User: The target is the acetolactate synthase 2 regulatory subunit from Gammaproteobacteria.

Target sequence: MQHTLNITTRNEASVVERLLQVTRYRGYQLAGLAMTPLTDRAGLQITLTVQSEKPITLLTSQLVKLYDVQQLELASADVAVLRA

Starting minibinder: HFEEELVIQEGAIRIRAHVARRGNRVTQSLELVAEPDFTEEALWRHIRLFARIIADLNAKYEALEAEVAAEQ

Here is the predicted structure of the unmutated complex.
């Protein structure tokens, strides 16, 4: 199963590494990553695509706890509708 | 006036960074794309490289913005 996360973080080089380390530790396979600085360059817009049989909420609950993570949303058309 | 581009591709992993100044306008873009066929070892190598590229790109962007400000 593949999930796409839209993550807004502080514009710090270390936060990207930290996001991906948590993803690896939790057993999620990285299937895609895109990153673009926000217009004010105070933050980064990161699109993280992961693949796993584990519930995505196990990953997202850990990622939102990172200090530099400001916002995280699951960007899946069908699965996102069912997340409630 | 100024333009710098870095493209690094290894198999399923591509990094592209671009910074440019045209007159008083400074632009930048940065992406890393890892398609499903990458190896974990290659991925972590590119993640570390990507983090360094972010720092370098931000520094270059700030330097160009400072040049624009100083010329105003």
């Amino acid at each position: 199963m593949q999930h796409t996360l839209n993550i807004t973080t502080r514009n710090e080089a270390s936060v990207v590494e930290r996001l991906l380390q948590v993803t690896r530790y939790r057993g999620y396979q990285l299937a895609g990553l895109a990153m673009t600085p926000l217009t004010d360059r105070a933050g980064l817009q990161i699109t993280l695509t992961v693949q796993s049989e584990k519930p995505i909420t196990l990953l997202t609950s850990q990622l939102v706890k990172l200090y530099d993570v400001q916002q995280l949303e699951l960007a899946s058309a069908d699965v996102a509708v069912l997340r409630a | 006036h100024f333009e710098e581009e870095l493209v690094i591709q290894e198999g399923a992993i591509r990094i592209r960074a671009h910074v440019a100044r045209r007159g008083n306008r400074v632009t930048q873009s940065l992406e890393l794309v890892a398609e499903p066929d990458f190896t974990e070892e290659a991925l972590w190598r590119h993640i570390r490289l990507f983090a360094r590229i972010i720092a370098d790109l931000n520094a270059k962007y700030e330097a160009l913005e400072a040049e624009v400000a100083a010329e105003q």

All structures and binding outcomes here are computed predictions, not measurements. What does Y61Q do to the binder?

Expert: Predicted affinity stays about the same, so the starting design is kept. Y61 rests against target R41, while Q61 only grazes target P37 and R41. New contacts, including a salt bridge from binder E65 to that arginine, may compensate.

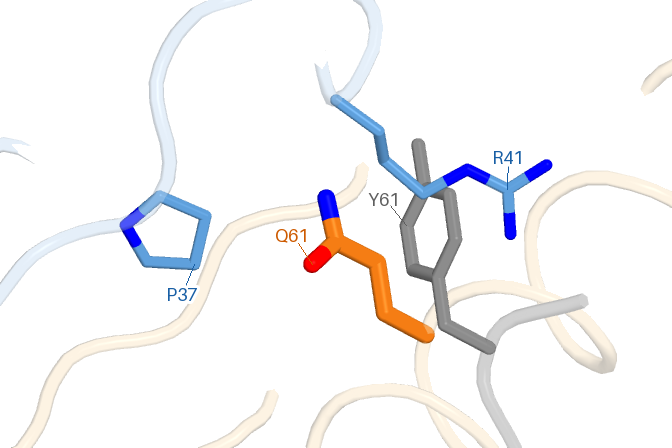
Y61Q beside target P37 and R41, with the old side chain gray, the new one orange and target residues blue. Throughout, dashed lines are the polar contacts of just the one model drawn; the text follows the consensus of the predictions, so the two can differ.

User: What about A34E/F38V/A51G?

Expert: This design ranks lower. Originally, binder A34 skims target A31, G32 and L33, binder F38 leans on target L30, and binder A51 lies near target A13. The variant cannot be placed reliably, and no single change can be blamed.

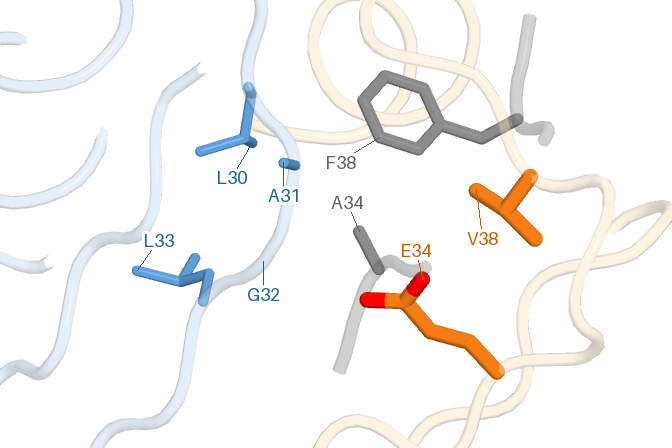
A34E/F38V laid onto the earlier pose, with target L30, A31, G32 and L33.

User: And A34W alone?

Expert: Computed binding goes down, and the binder has no dependable placement. Alanine sits beside the target strand at A31 to L33, where there is probably too little room for tryptophan.

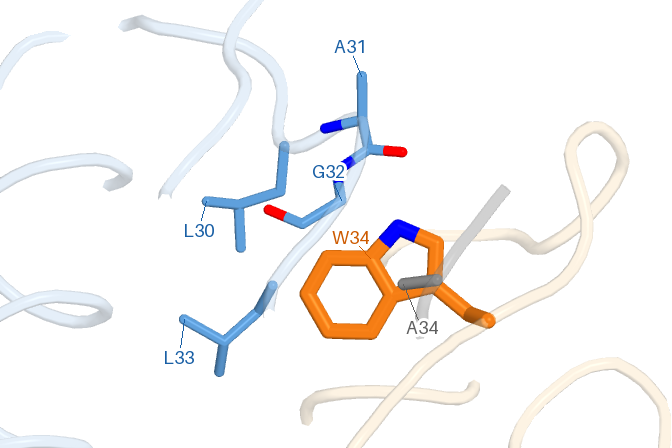
A34W with target L30, A31, G32 and L33.

User: How does A34Q fare?

Expert: It is a poorer predicted binder, again with an uncertain pose. Glutamine is slimmer and more polar than tryptophan, which suggests that size is the problem beside this strand.

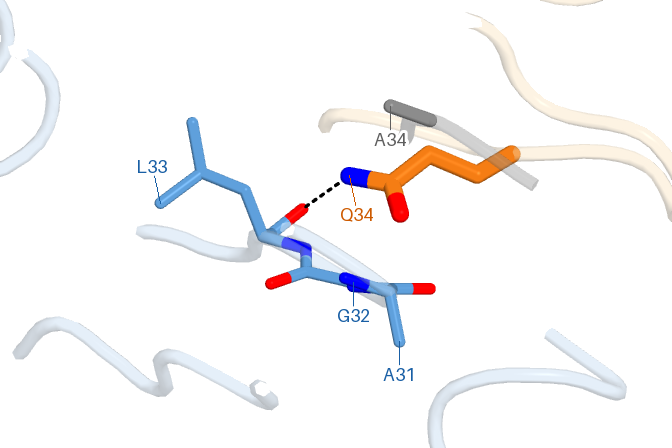
A34Q with target A31, G32 and L33.

User: What happens with W44L?

Expert: Predicted affinity increases greatly, making this the best design so far. On the binder's helix, W44 contacts target L20, Q21 and R24, whereas leucine meets target E17 in a shifted pose. Binder L32 and A34 gain backbone hydrogen bonds with target M35 and L33, respectively, and binder L43 reaches target L33. The smaller side chain may let the two strands come together and pair.

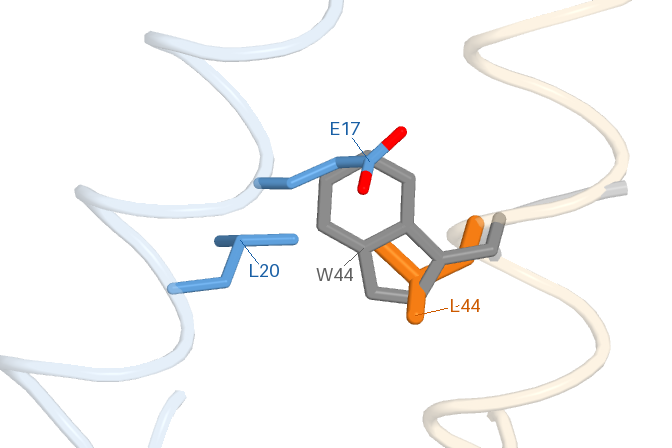
W44L with target E17 and L20, the old binder laid onto the new pose.

User: Building on that, what does L30I/E31D/F50L do?

Expert: It ranks far lower. Beforehand, binder L30 and F50 cover target P37 and M35, and binder E31 brushes target M35 and T36. Reshaping that hydrophobic cover may be costly, but there is no trustworthy pose to confirm it.

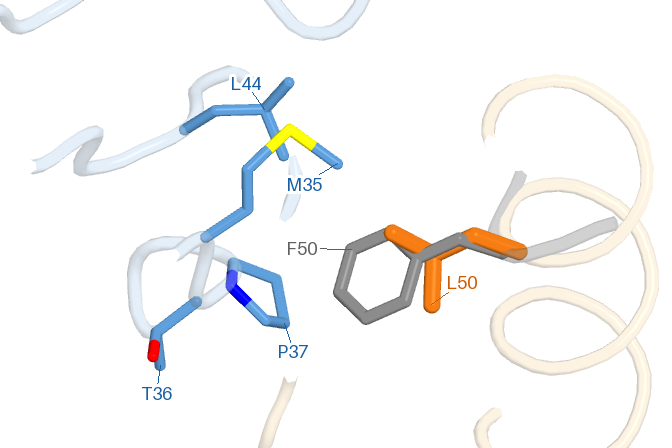
F50L laid onto the earlier pose, with target M35, T36, P37 and L44.

User: What about P36G?

Expert: Computed binding goes up, and the change is carried forward. Either loop residue makes only faint contact with target A31, but binder F38 now also lies against target G32. Glycine's flexibility may help the loop settle.

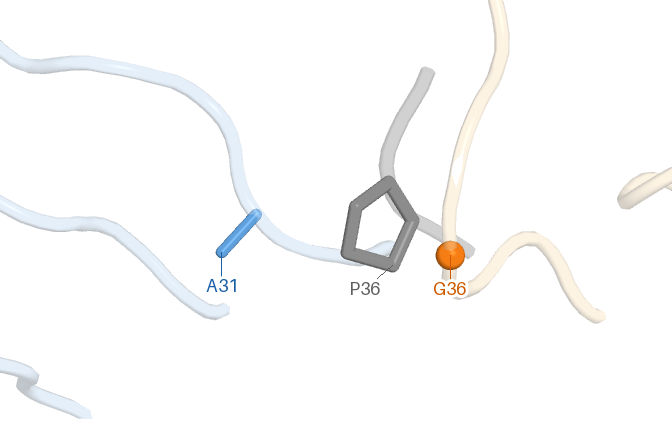
P36G beside target A31.

User: And Q28Y/N58Q/Y61Q?

Expert: This is a much poorer predicted binder. Binder Y28 and Q61 gain contact with target R41, Q61 with a hydrogen bond, while position 58 loses most of its hold on that arginine. These contacts do not explain so large a drop.

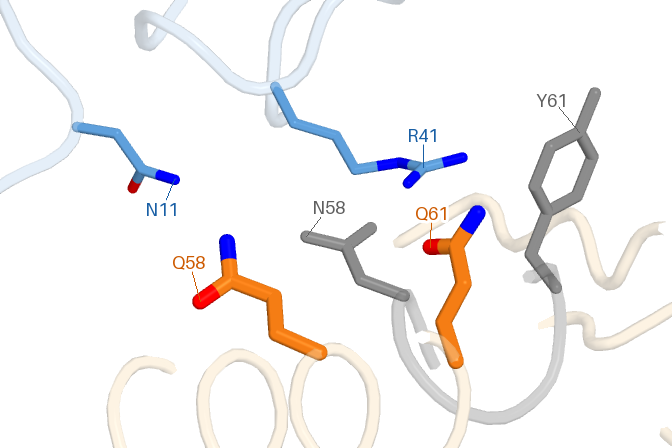
N58Q/Y61Q with target N11 and R41.

User: How does L30Y compare?

Expert: Predicted affinity decreases. Tyrosine keeps leucine's contact with target P37, reaches target L44 and hydrogen bonds to target N11, but the binder's own L44 loses target E17. The larger ring may disturb how the helix sits.

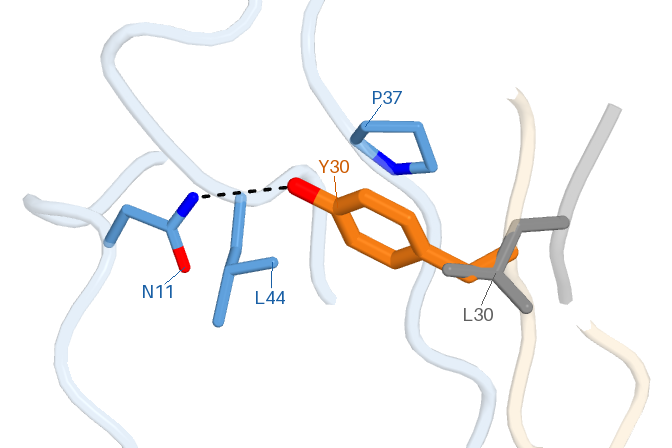
L30Y with target N11, P37 and L44.

User: What does E40D do?

Expert: It is predicted to destabilize the complex. Both acids lie against target R24 and form a salt bridge with it, so the contacts offer no clear cause. The shorter aspartate may reach it with less favorable geometry.

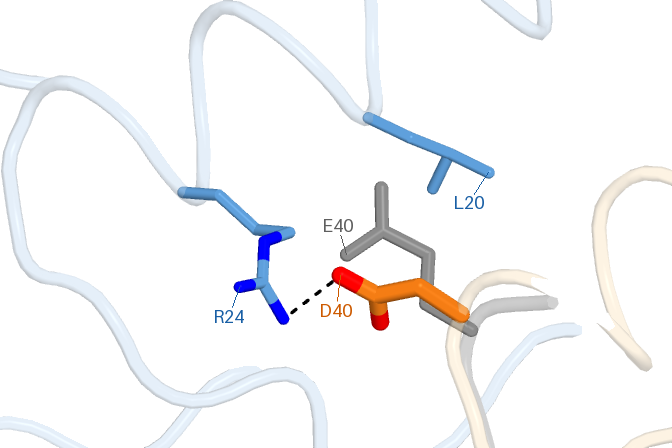
E40D with target L20 and R24.

User: And L30I/E40D/N58W?

Expert: The design ranks lower. Binder I30 still meets target P37, and W58 adds target T39 to its R41 contact. Binder D40 keeps the salt bridge to target R24 but loses the packing. Since E40D is unfavorable alone, it plausibly contributes.

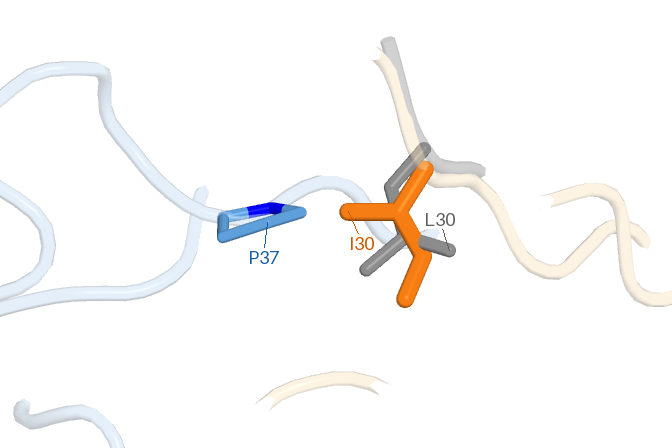
L30I beside target P37.

User: What about E40S/R48A/I54K?

Expert: This is a better predicted binder and becomes the best design so far. Where I54 hardly reaches the target, K54 lies along target E12 and P37, forms a salt bridge with E12 and hydrogen bonds to the backbone of target R41. Binder S40 trades the salt bridge with target R24 for a hydrogen bond, and A48 gives up the one with target E17. The contacts suggest that lysine offsets those losses, though its effect is not isolated.

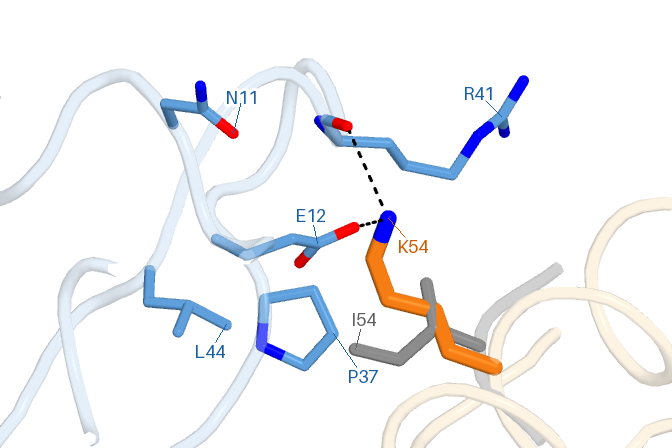
I54K with target N11, E12, P37, R41 and L44.

User: From there, how does V33T/S40D/K54Y fare?

Expert: Computed binding goes down. Binder T33 gains contact with target A34, and D40 pairs with target R24. Y54 keeps the hydrogen bond to the target R41 backbone but lacks the charge to pair with target E12. Binder F38 and I47 also lose target A31 and L33, so several losses may contribute.

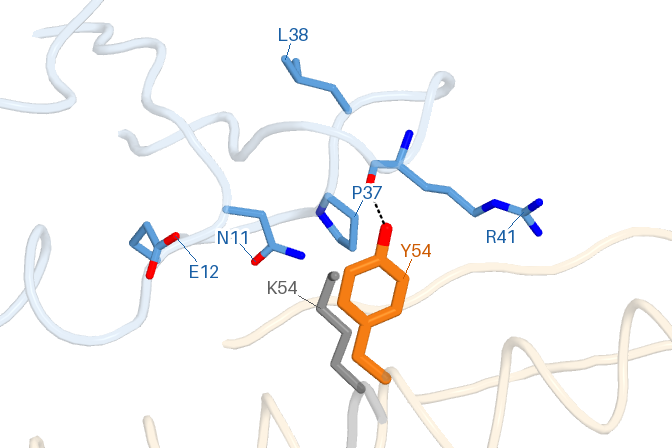
K54Y with target N11, E12, P37, L38 and R41.

User: What happens with Q28L/L30M/L43V?

Expert: Predicted affinity decreases. Binder positions 28 and 30 keep similar contacts, but V43 scarcely reaches target L20 and L33, which leucine covers. Binder K54 also moves from target E12 to N11, and F50 loses target L44. Thinner hydrophobic packing and the missing salt bridge could both matter.

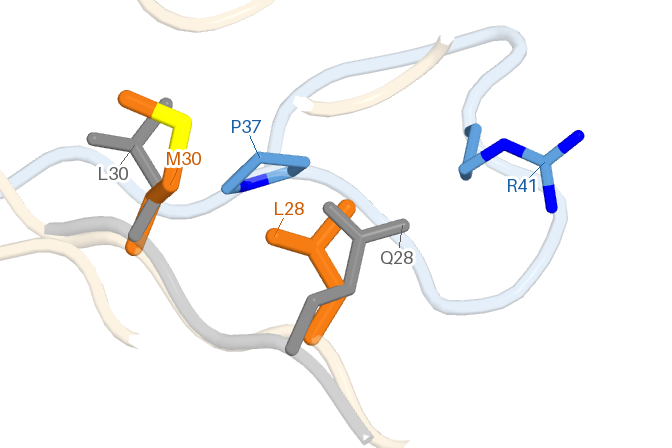
Q28L/L30M with target P37 and R41.

User: And L32P/A34M/F38D?

Expert: These changes are predicted to destabilize the complex severely, leaving no reliable pose. Binder L32 and A34 supply the strand pairing, and F38 covers target L30, A31 and G32. Proline lacks a backbone NH, methionine may crowd the strand, and aspartate puts charge on a nonpolar patch, so any could be responsible.

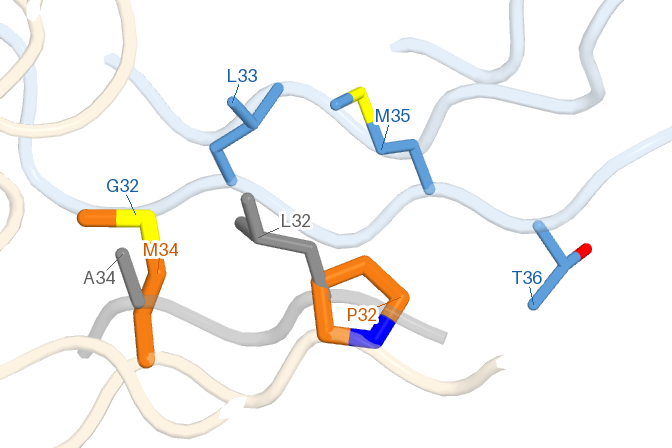
L32P/A34M laid onto the earlier pose, with target G32, L33, M35 and T36.

User: What does E31L/S40E/A48R do?

Expert: It ranks higher and becomes the best design so far. E31 only skims target M35 and T36, while L31 nestles against the target's tail at R83 and A84. Binder R14 and R16 also gain contact with target A84, R14 with a hydrogen bond to its backbone. The restored E40 and R48 regain salt bridges with target R24 and E17. The gain could come from the tail, the charge pairs or both.

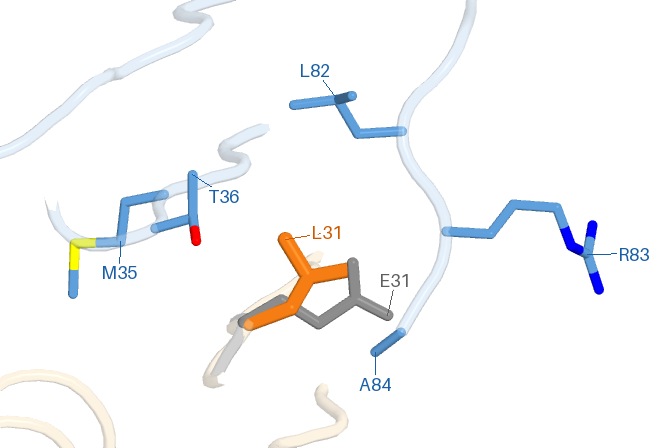
E31L with target M35, T36, L82, R83 and A84.

User: How about R48N?

Expert: Computed binding is essentially unchanged, so R48 stays. Asparagine loses the salt bridge with target E17, and binder R14 and R16 let go of target A84. This suggests that those particular contacts are dispensable.

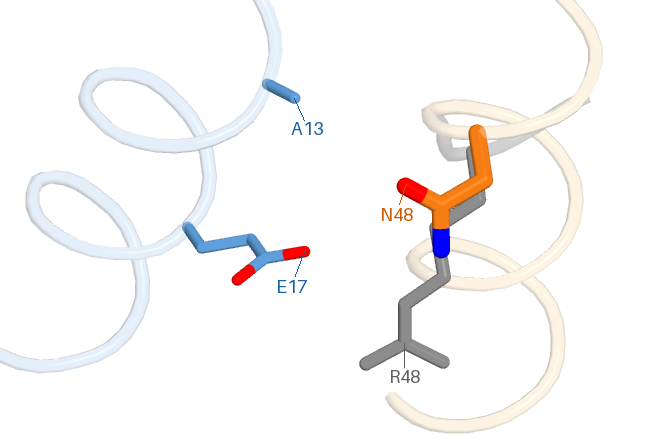
R48N with target A13 and E17.

User: Which design is best overall?

Expert: The one carrying E31L/P36G/W44L/I54K relative to the start. It is a far better predicted binder than the starting design, with a confidently modeled interface.

Its sequence: HFEEELVIQEGAIRIRAHVARRGNRVTQSLLLVAEGDFTEEALLRHIRLFARIKADLNAKYEALEAEVAAEQ

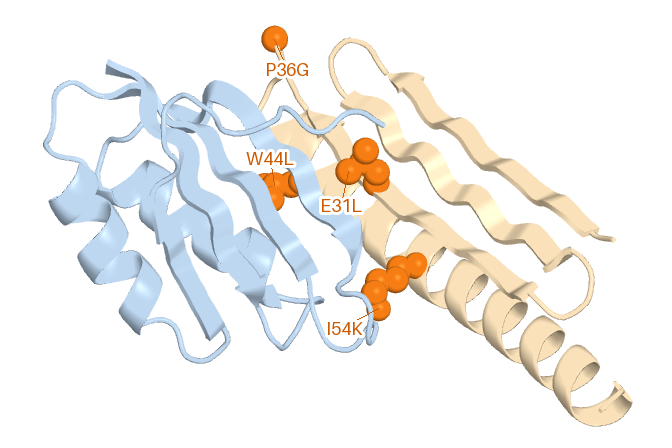
The whole final complex, with the target pale blue, the binder pale orange and side chains that differ from the start as orange spheres.

User: What does this target want from a binder?

Expert: The predictions favor a strand that pairs with target L33 and M35 through binder A34 and L32. Hydrophobic side chains surround it: binder L30 and F50 at target P37, binder L43 and I47 across target V16, L20, L33 and M35, and binder F38 over target L30 to G32. Single changes support leucine over tryptophan at binder position 44 and glycine over proline at 36.

At the edges, they favor glutamate over aspartate at binder position 40, facing target R24. Binder K54 near target E12 and binder L31 at the target's tail are supported only in combinations, while R48N and Y61Q are tolerated. They disfavor anything tried that is larger than alanine at binder position 34, tyrosine at 30, and combinations that put proline in the pairing strand or shrink the hydrophobic side chains at 38, 43 or 50.